# Designing a minibinder against UPF0102 protein I6B53_06580

The target is UPF0102 protein I6B53_06580, from Actinomycetaceae.

Target sequence: MQLSHRKALGRAGEEHAVALLKSAGYEVVQRNWRDGRRGELDIIAETPETTVVVEVRTRIGDLHGTPLESVDERKMRRLRGLAAAWAREHACKTHLRIDVMALTVPSTSRQEAVRQCEAGTVDLDSLGVHLQWIEALQ

Starting binder: RYVLYEAVIRFTETERGRTRPVKQRYHFTLKADASDDEVIAEALEFAEELVRLRPGLRLRQIVIRNLETGEEMEASNFN

Folding the sequences together gives this model.
Amino acid sequence: MQLSHRKALGRAGEEHAVALLKSAGYEVVQRNWRDGRRGELDIIAETPETTVVVEVRTRIGDLHGTPLESVDERKMRRLRGLAAAWAREHACKTHLRIDVMALTVPSTSRQEAVRQCEAGTVDLDSLGVHLQWIEALQ
Amino acid sequence: RYVLYEAVIRFTETERGRTRPVKQRYHFTLKADASDDEVIAEALEFAEELVRLRPGLRLRQIVIRNLETGEEMEASNFN
């Protein structure tokens, strides 16, 4: 799958995650927040009690294995550092946690996913996307 | 079509002789025709992987709610 298709799929994944967070009662307060060269946070969302940094991963593949295998300690350390920087800059007073949303398009939908990426209109529900949302991944 | 489930997974974690409760929330989708056994297996597979990553964890309970219907299912007694 070409780089442009992976980027389109990633954007669709973020849109899907935003919709899920809103339906779950969160207010999305920021997207794609960048801390210079240190990196980027995908989604920051809030309830009155909690601030959540959501890392969104979107891929085409099989549903075997858990989303835990793709989130190593180095990546988590980077996410915690970025989340702390965001919290300082925004004077965050609520408890902050980091969630992971893994969105997997089944391999059987690969051809249709590519067609949708090329058409610029990716609908993950039509592709049979599976959600694995891990709250407060340490 | 797919149904969204919410699993609340409860562990105890023992570290240096101290034991505390740990709660993990995990949401996942499965096809609408998935059996209760398939739904429980998905949550259990995730819980077992977490135990492999954090060896002090001991699984105590899984409660799963179908967010479309509100129906719940439970697995417990993992001692």
């Amino acid at each position: 799958m070409q780089l442009s298709h992976r980027k389109a799929l990633g954007r669709a994944g973020e849109e899907h995650a935003v919709a899920l967070l809103k339906s779950a009662g969160y207010e999305v307060v920021q997207r794609n927040w960048r801390d210079g060269r240190r990196g980027e946070l995908d989604i920051i969302a809030e309830t009155p009690e909690t601030t959540v940094v959501v890392e969104v991963r979107t891929r085409i593949g099989d549903l075997h294995g858990t989303p835990l295998e793709s989130v190593d300690e180095r990546k988590m350390r980077r996410l915690r550092g970025l989340a702390a920087a965001w919290a300082r800059e925004h004077a965050c007073k609520t408890h902050l946690r980091i969630d992971v949303m893994a969105l997997t398009v089944p391999s059987t939908s690969r051809q249709e996913a590519v067609r949708q990426c090329e058409a610029g209109t990716v609908d993950l529900d039509s592709l049979g996307v599976h959600l694995q949302w891990i709250e407060a991944l340490q | 079509r797919y149904v969204l489930y919410e699993a609340v997974i409860r562990f105890t974690e023992t570290e240096r002789g101290r034991t505390r409760p740990v709660k993990q929330r995990y949401h996942f989708t499965l096809k609408a025709d998935a059996s209760d056994d398939e739904v429980i297996a998905e949550a259990l597979e995730f819980a077992e992987e977490l135990v492999r990553l954090r060896p002090g964890l001991r699984l105590r309970q899984i409660v799963i709610r179908n967010l479309e219907t509100g129906e719940e299912m439970e697995a417990s007694n993992f001692n």

All structures and binding effects described here are inferred by computation, and none has been measured.

## Trial 1

With the starting binder as the reference, what comes of changing glutamine 24 to arginine in its second strand?

Prediction: The replacement is predicted to diminish binding, so the reference stays. Gln24 hydrogen-bonds to the backbone of target Glu135, whereas the longer arginine bonds to the backbone of target Ala136 and rests against that residue. The original bond may be the more useful one.

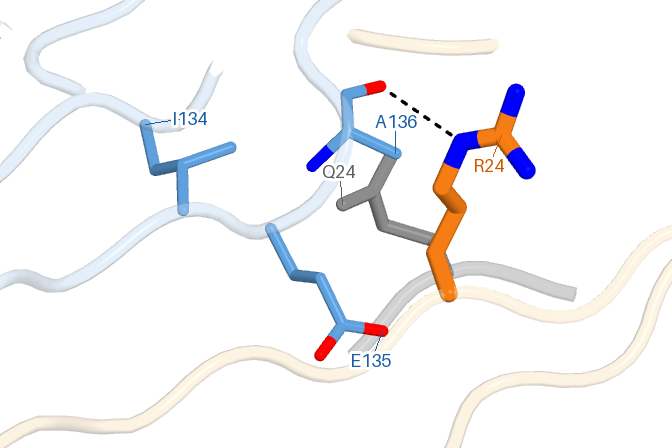
Glutamine 24 to arginine near target Ile134, Glu135 and Ala136, with the old side chain gray, the new one orange and the target blue. Throughout, dashed lines are the polar contacts of just the one model drawn; the text counts only contacts that most of the models share.

## Trial 2

What if tyrosine 26 to phenylalanine, in the second strand, is paired with leucine 50 to isoleucine, in the first helix?

Prediction: Binding is predicted to stay about level, and neither replacement is kept. Phe26 lacks the hydroxyl that bonds to target Gln132, but its ring still lies against Gln132 and Ile134. Ile50 only grazes target Leu68, where leucine packs. The ring at 26 seems to matter more than its hydroxyl.

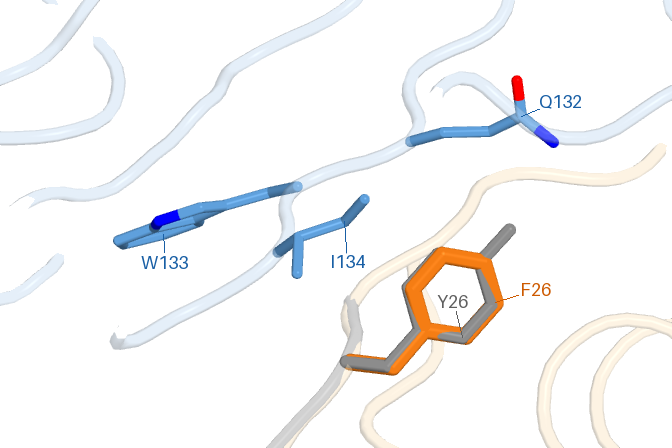
Tyrosine 26 to phenylalanine beside target Gln132, Trp133 and Ile134.

## Trial 3

How does the binder fare with tyrosine 26 to aspartate plus arginine 54 to glutamate, in a loop?

Prediction: The pair is predicted to diminish binding greatly and is dropped. No reliable bound arrangement emerges, so the new contacts are unknown. In the reference, Tyr26 engages target Gln132 and Ile134, while Arg54 merely brushes target Gln138. This trial cannot divide the blame.

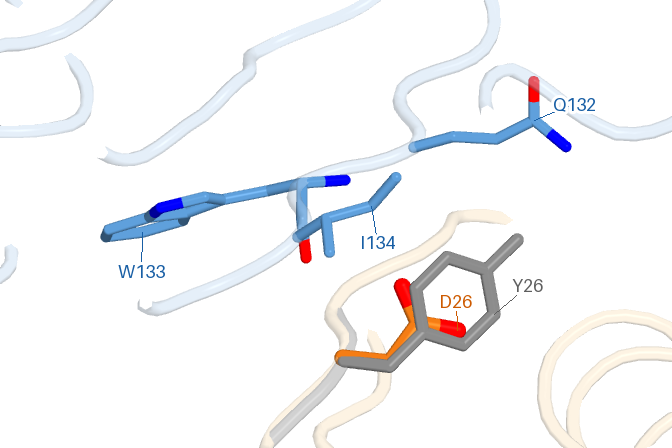
Tyrosine 26 to aspartate, overlaid on the reference complex near target Gln132, Trp133 and Ile134.

## Trial 4

And what does tyrosine 26 to aspartate do alone?

Prediction: It too is predicted to diminish binding greatly, and the reference stands. The binder's placement is again uncertain, but this replacement is evidently enough for a large loss. A short, charged side chain is probably a poor substitute for a ring covering hydrophobic target Ile134.

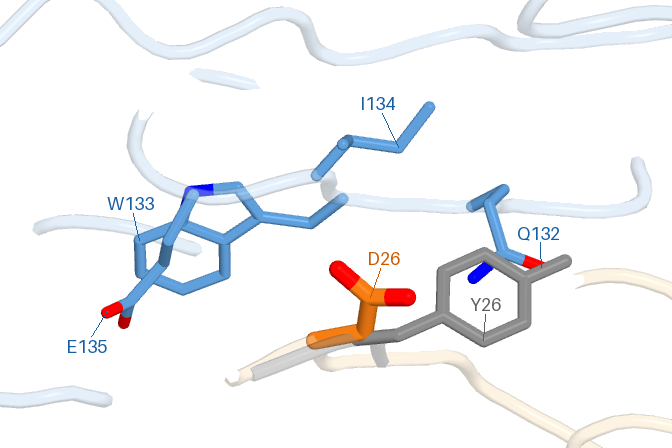
Tyrosine 26 to aspartate with target Gln132, Trp133, Ile134 and Glu135.

## Trial 5

What follows from arginine 25 to lysine, in the second strand, together with glutamate 49 to aspartate, in the first helix?

Prediction: Together they are predicted to boost binding, and this design becomes the reference. Lys25 keeps the backbone hydrogen bond and packing with target Glu135, though arginine's salt bridge is gone. Glu49 packs against target Thr66 and Leu68; the shorter Asp49 packs against Thr66 and hydrogen-bonds to it. That bond may help, but neither replacement can be credited separately.

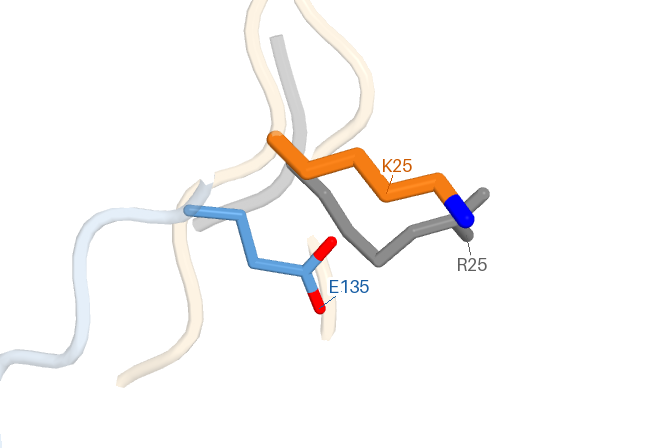
Arginine 25 to lysine next to target Glu135.

## Trial 6

Does serine 76 to threonine, in the binder's fourth strand, make a difference?

Prediction: Essentially no change in binding is predicted, and Ser76 stays. Neither residue makes lasting contact with the target, so the extra methyl group likely has nothing there to engage.

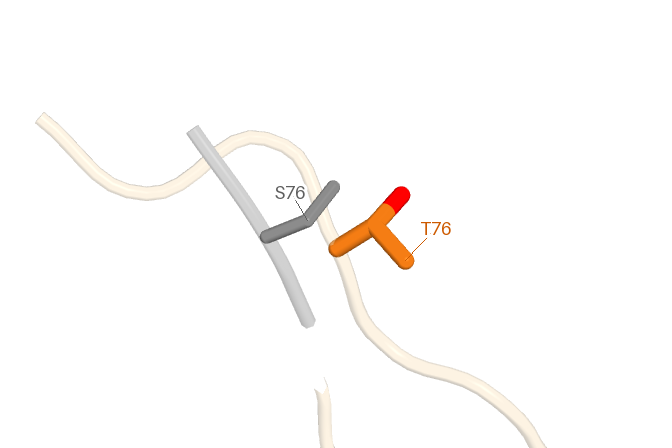
Serine 76 to threonine, with no target residue close enough to draw.

## Trial 7

What about glutamate 45 to tyrosine, in the first helix?

Prediction: The replacement is predicted to leave binding much as it is, and is set aside. Glu45 skims target Gly65, and the tyrosine only skims target Thr66, so its ring finds little to cover. Binder Thr29 gains a hydrogen bond to target His130, without evident benefit.

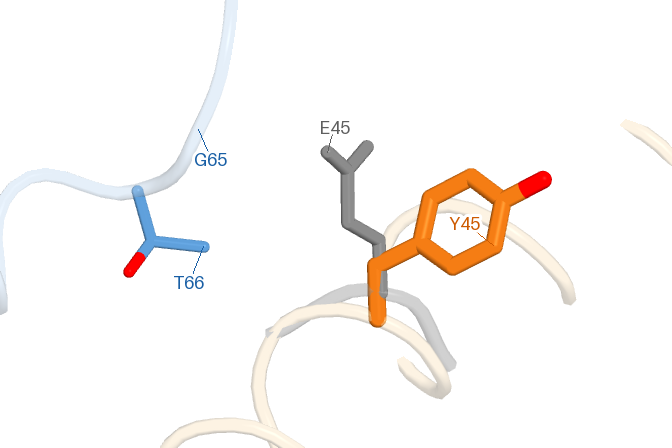
Glutamate 45 to tyrosine near target Gly65 and Thr66.

## Trial 8

How does the design respond to arginine 20 to lysine, in its second strand?

Prediction: Predicted binding holds about steady, as does the reference. The replacement preserves the positive charge at a position where neither side chain consistently meets the target.

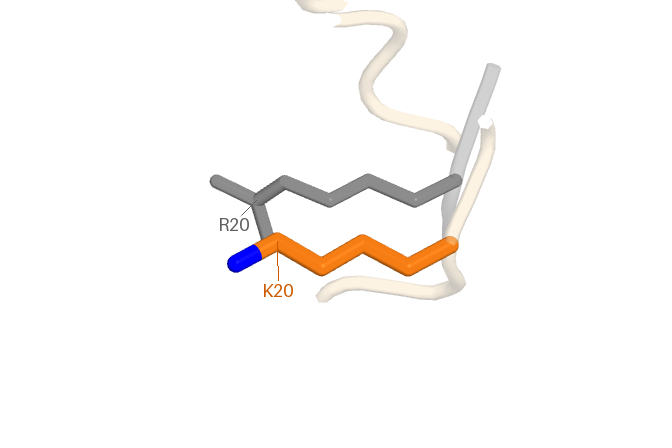
Arginine 20 to lysine, with no target residue within drawing range.

## Trial 9

What is the effect of phenylalanine 46 to alanine, in the first helix?

Prediction: This is predicted to diminish binding, so Phe46 remains. Its ring packs against target Leu68 and Ile134, bridging a helix and a strand. Alanine makes no stable contact, probably leaving that hydrophobic patch uncovered.

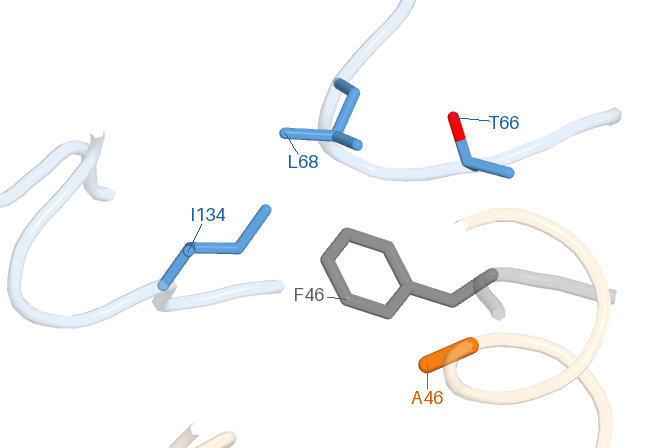
Phenylalanine 46 to alanine facing target Thr66, Leu68 and Ile134.

## Trial 10

Where does phenylalanine 46 to valine leave the design?

Prediction: Binding is predicted to be roughly unchanged, and valine is not adopted. It gives up the packing on target Leu68 and Ile134 but settles against target Thr66. That alternative contact may compensate, suggesting that this position need not be aromatic.

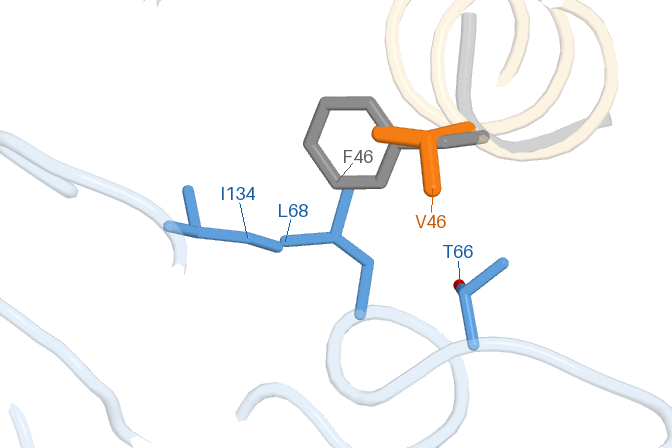
Phenylalanine 46 to valine facing target Thr66, Leu68 and Ile134.

## Trial 11

What does leucine 50 to isoleucine do by itself?

Prediction: The replacement is predicted to diminish binding and is discarded. Both residues pack against target Leu68, but binder Thr29 loses its backbone hydrogen bond with target Leu131. Branching nearer the helix backbone may shift the fit. The same replacement is part of a neutral pair in trial 2, so its cost may depend on context.

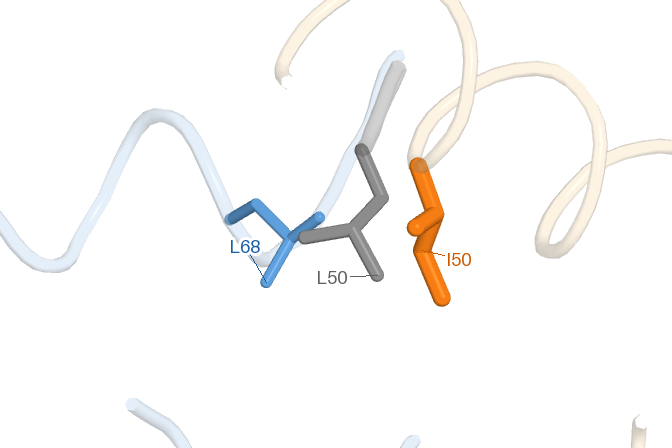
Leucine 50 to isoleucine beside target Leu68.

## Trial 12

What happens with lysine 25 to aspartate?

Prediction: The reversal of charge is predicted to diminish binding sharply, and Lys25 is retained. The backbone hydrogen bond and packing with target Glu135 both survive, but two negative side chains now sit close together. Repulsion is the likely cause, since the designs with arginine or lysine here fare much better.

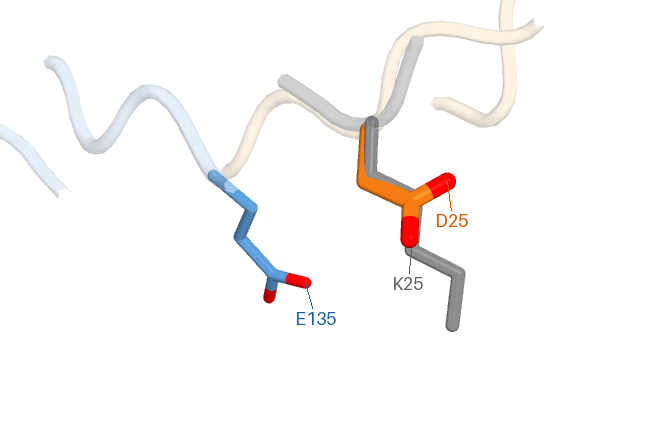
Lysine 25 to aspartate next to target Glu135.

## Trial 13

How do glutamate 42 to aspartate and leucine 53 to glutamate, both in the first helix, play out together?

Prediction: Little net change in binding is predicted, so neither is carried forward. Glu42 lightly touches target His130 and Gln132, whereas Asp42 hydrogen-bonds to His130. Glu53 preserves leucine's packing on target Leu68 but brings a negative charge near target Glu69, and binder Tyr26 loses its packing on target Ile134. Gains and losses may cancel.

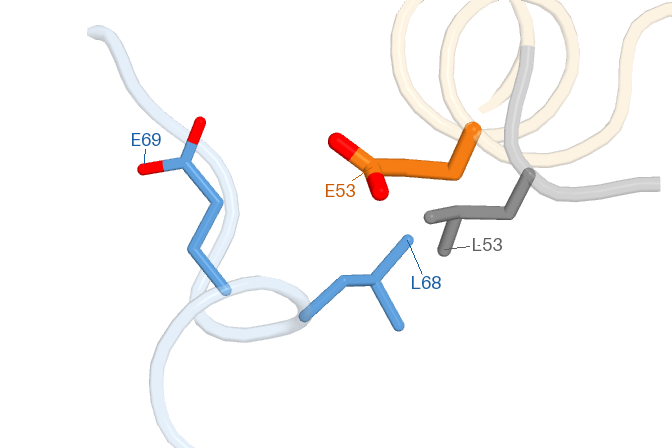
Leucine 53 to glutamate near target Leu68 and Glu69.

## Trial 14

What results from tyrosine 26 to glutamine?

Prediction: Glutamine is predicted to diminish binding greatly, leaving the reference in place. Tyrosine bonds to target Gln132 and packs against it and Ile134, while glutamine makes only glancing contact with target Gln132 and Trp133. Because this neutral side chain also fares badly, the missing ring probably explains more than aspartate's charge does.

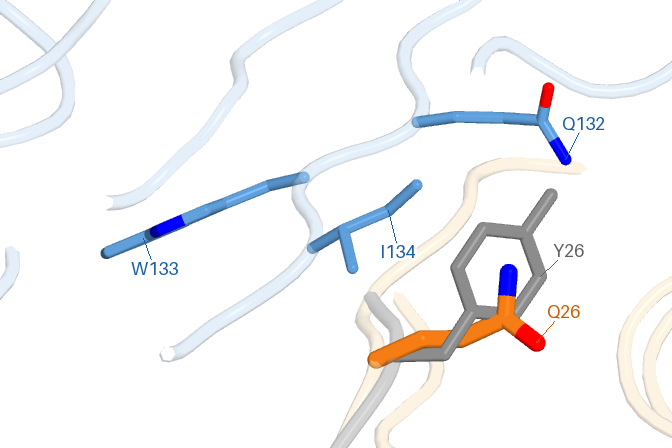
Tyrosine 26 to glutamine beside target Gln132, Trp133 and Ile134.

## Trial 15

What does the interface make of phenylalanine 46 to tryptophan?

Prediction: Tryptophan is predicted to diminish binding and is not kept. It packs on target Ile134 but no longer on Leu68. Binder Tyr2 also loses its packing on target Gly128, binder Tyr26 its packing on Ile134, and binder Thr29 its backbone bond with target Leu131. The larger ring may push the partners out of alignment.

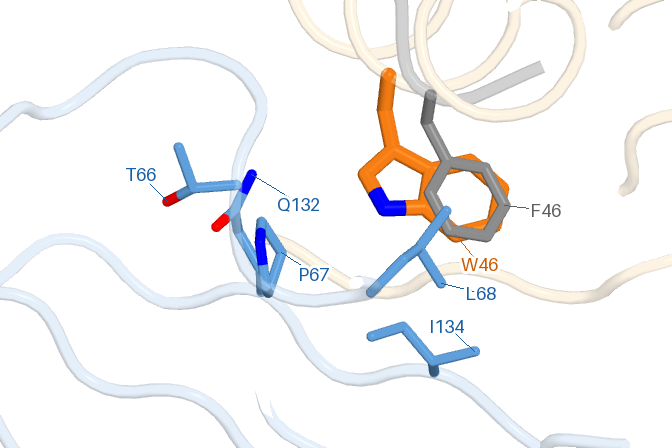
Phenylalanine 46 to tryptophan among target Thr66, Pro67, Leu68, Gln132 and Ile134.

## Trial 16

Does glutamate 45 to aspartate alter anything?

Prediction: Binding is predicted to remain about the same, so Glu45 stays. A faint contact with target Gly65 gives way to a faint one with target Thr66. As with tyrosine, the side chain seems too peripheral to matter much.

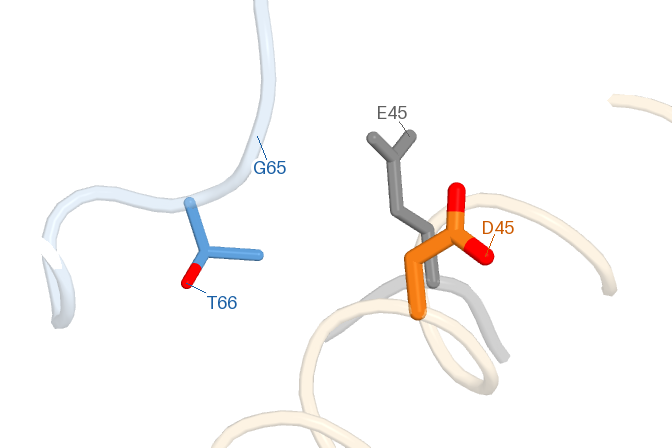
Glutamate 45 to aspartate near target Gly65 and Thr66.

## Trial 17

What comes of tyrosine 2 to methionine, in the binder's first strand?

Prediction: This replacement is predicted to boost binding greatly, making it the new reference. Tyr2 packs against target Gly128, whereas Met2 packs against target His130. Flexible methionine may fit this edge more easily than a rigid ring. The contacts do not explain so large a gain, however, especially as binder Asp49 now lies near the like-charged target Glu69.

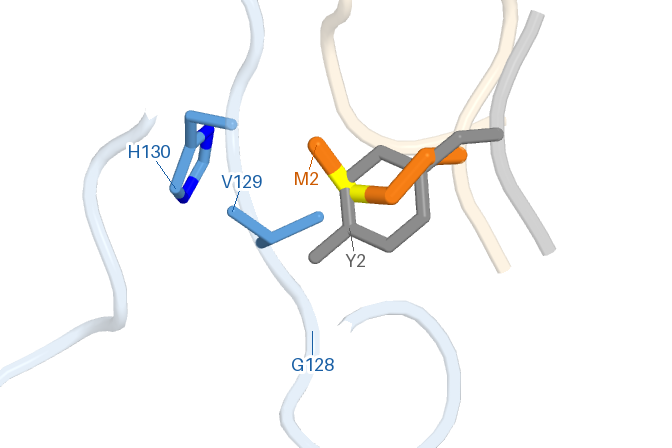
Tyrosine 2 to methionine near target Gly128, Val129 and His130.

## Trial 18

How does phenylalanine 46 to leucine fare?

Prediction: Leucine is predicted to boost binding and joins the reference. It packs against target Thr66, Leu68 and Ile134, as phenylalanine does in the preceding design. Elsewhere, binder Tyr26 gains packing on target Trp133, the backbone of binder Thr29 bonds to target His130, and binder Glu45 bonds to the backbone of target Gly65. Leucine may cover the patch while letting its neighbours settle closer.

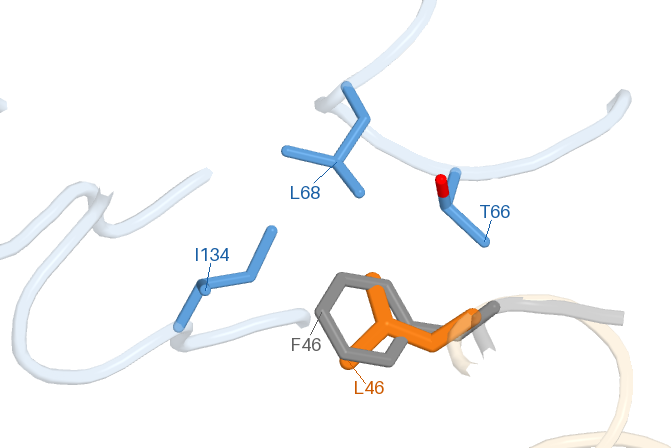
Phenylalanine 46 to leucine facing target Thr66, Leu68 and Ile134.

## Trial 19

What if histidine 27 to tyrosine is combined with threonine 29 to leucine, both in the second strand?

Prediction: The combination is predicted to diminish binding steeply and is dropped. Tyr27 keeps histidine's backbone bond and packing with target Trp133 and its hydrogen bond to target Glu135, but stops packing on Glu135. Leu29 packs against target Leu20 and Leu131, yet loses all of threonine's hydrogen bonds to target His130 and Leu131. Binder Tyr26 also loses its hold on target Gln132 and Trp133. Disrupted strand pairing is a plausible cause, though neither replacement is tested alone.

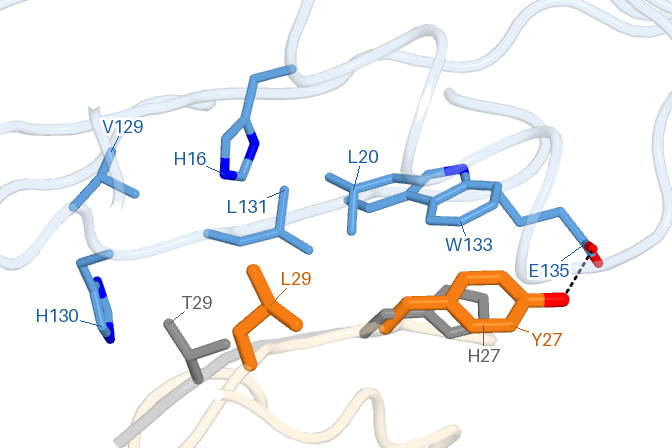
Histidine 27 to tyrosine and threonine 29 to leucine near target Leu20, His130, Leu131, Trp133 and Glu135.

## The final design

The best design is the reference from trial 18. It carries tyrosine 2 to methionine, arginine 25 to lysine, phenylalanine 46 to leucine and glutamate 49 to aspartate. Together these are predicted to boost binding greatly over the start, with a confidently modelled interface.

Final binder: RMVLYEAVIRFTETERGRTRPVKQKYHFTLKADASDDEVIAEALELAEDLVRLRPGLRLRQIVIRNLETGEEMEASNFN

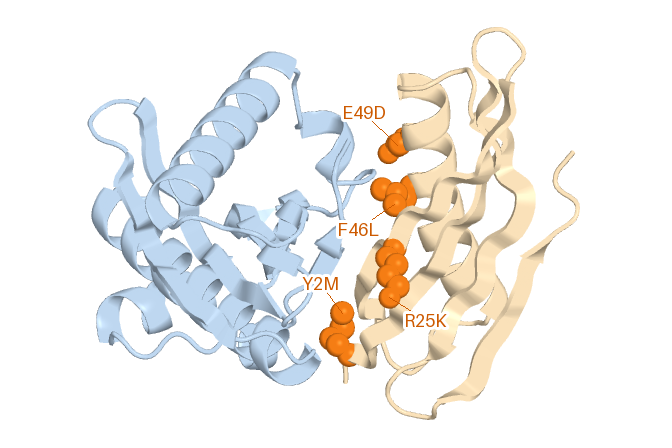
The final complex, with the target pale blue, the binder pale orange and the side chains that differ from the start as orange spheres.

## What this target wants from a binder

The predictions favor a binder strand paired with the target from His130 to Glu135, with backbone bonds at binder positions 25, 27 and 29. Along that strand they favor glutamine over arginine at 24, a positive side chain at 25, an aromatic ring at 26, and keeping His27 and Thr29. On the first strand, they prefer methionine to tyrosine at 2, for reasons that remain unclear.

They also favor a helix covering target Thr66, Leu68 and Ile134, with a medium-sized hydrophobic residue at binder position 46, ideally leucine. Binder Leu50 and Leu53 rest on Leu68, while Asp49, supported only in combination with Lys25, bonds to Thr66.

The replacements to avoid, by these predictions, are an acid at 25 facing target Glu135, aspartate or glutamine at 26, alanine or tryptophan at 46, isoleucine alone at 50, and tyrosine at 27 combined with leucine at 29.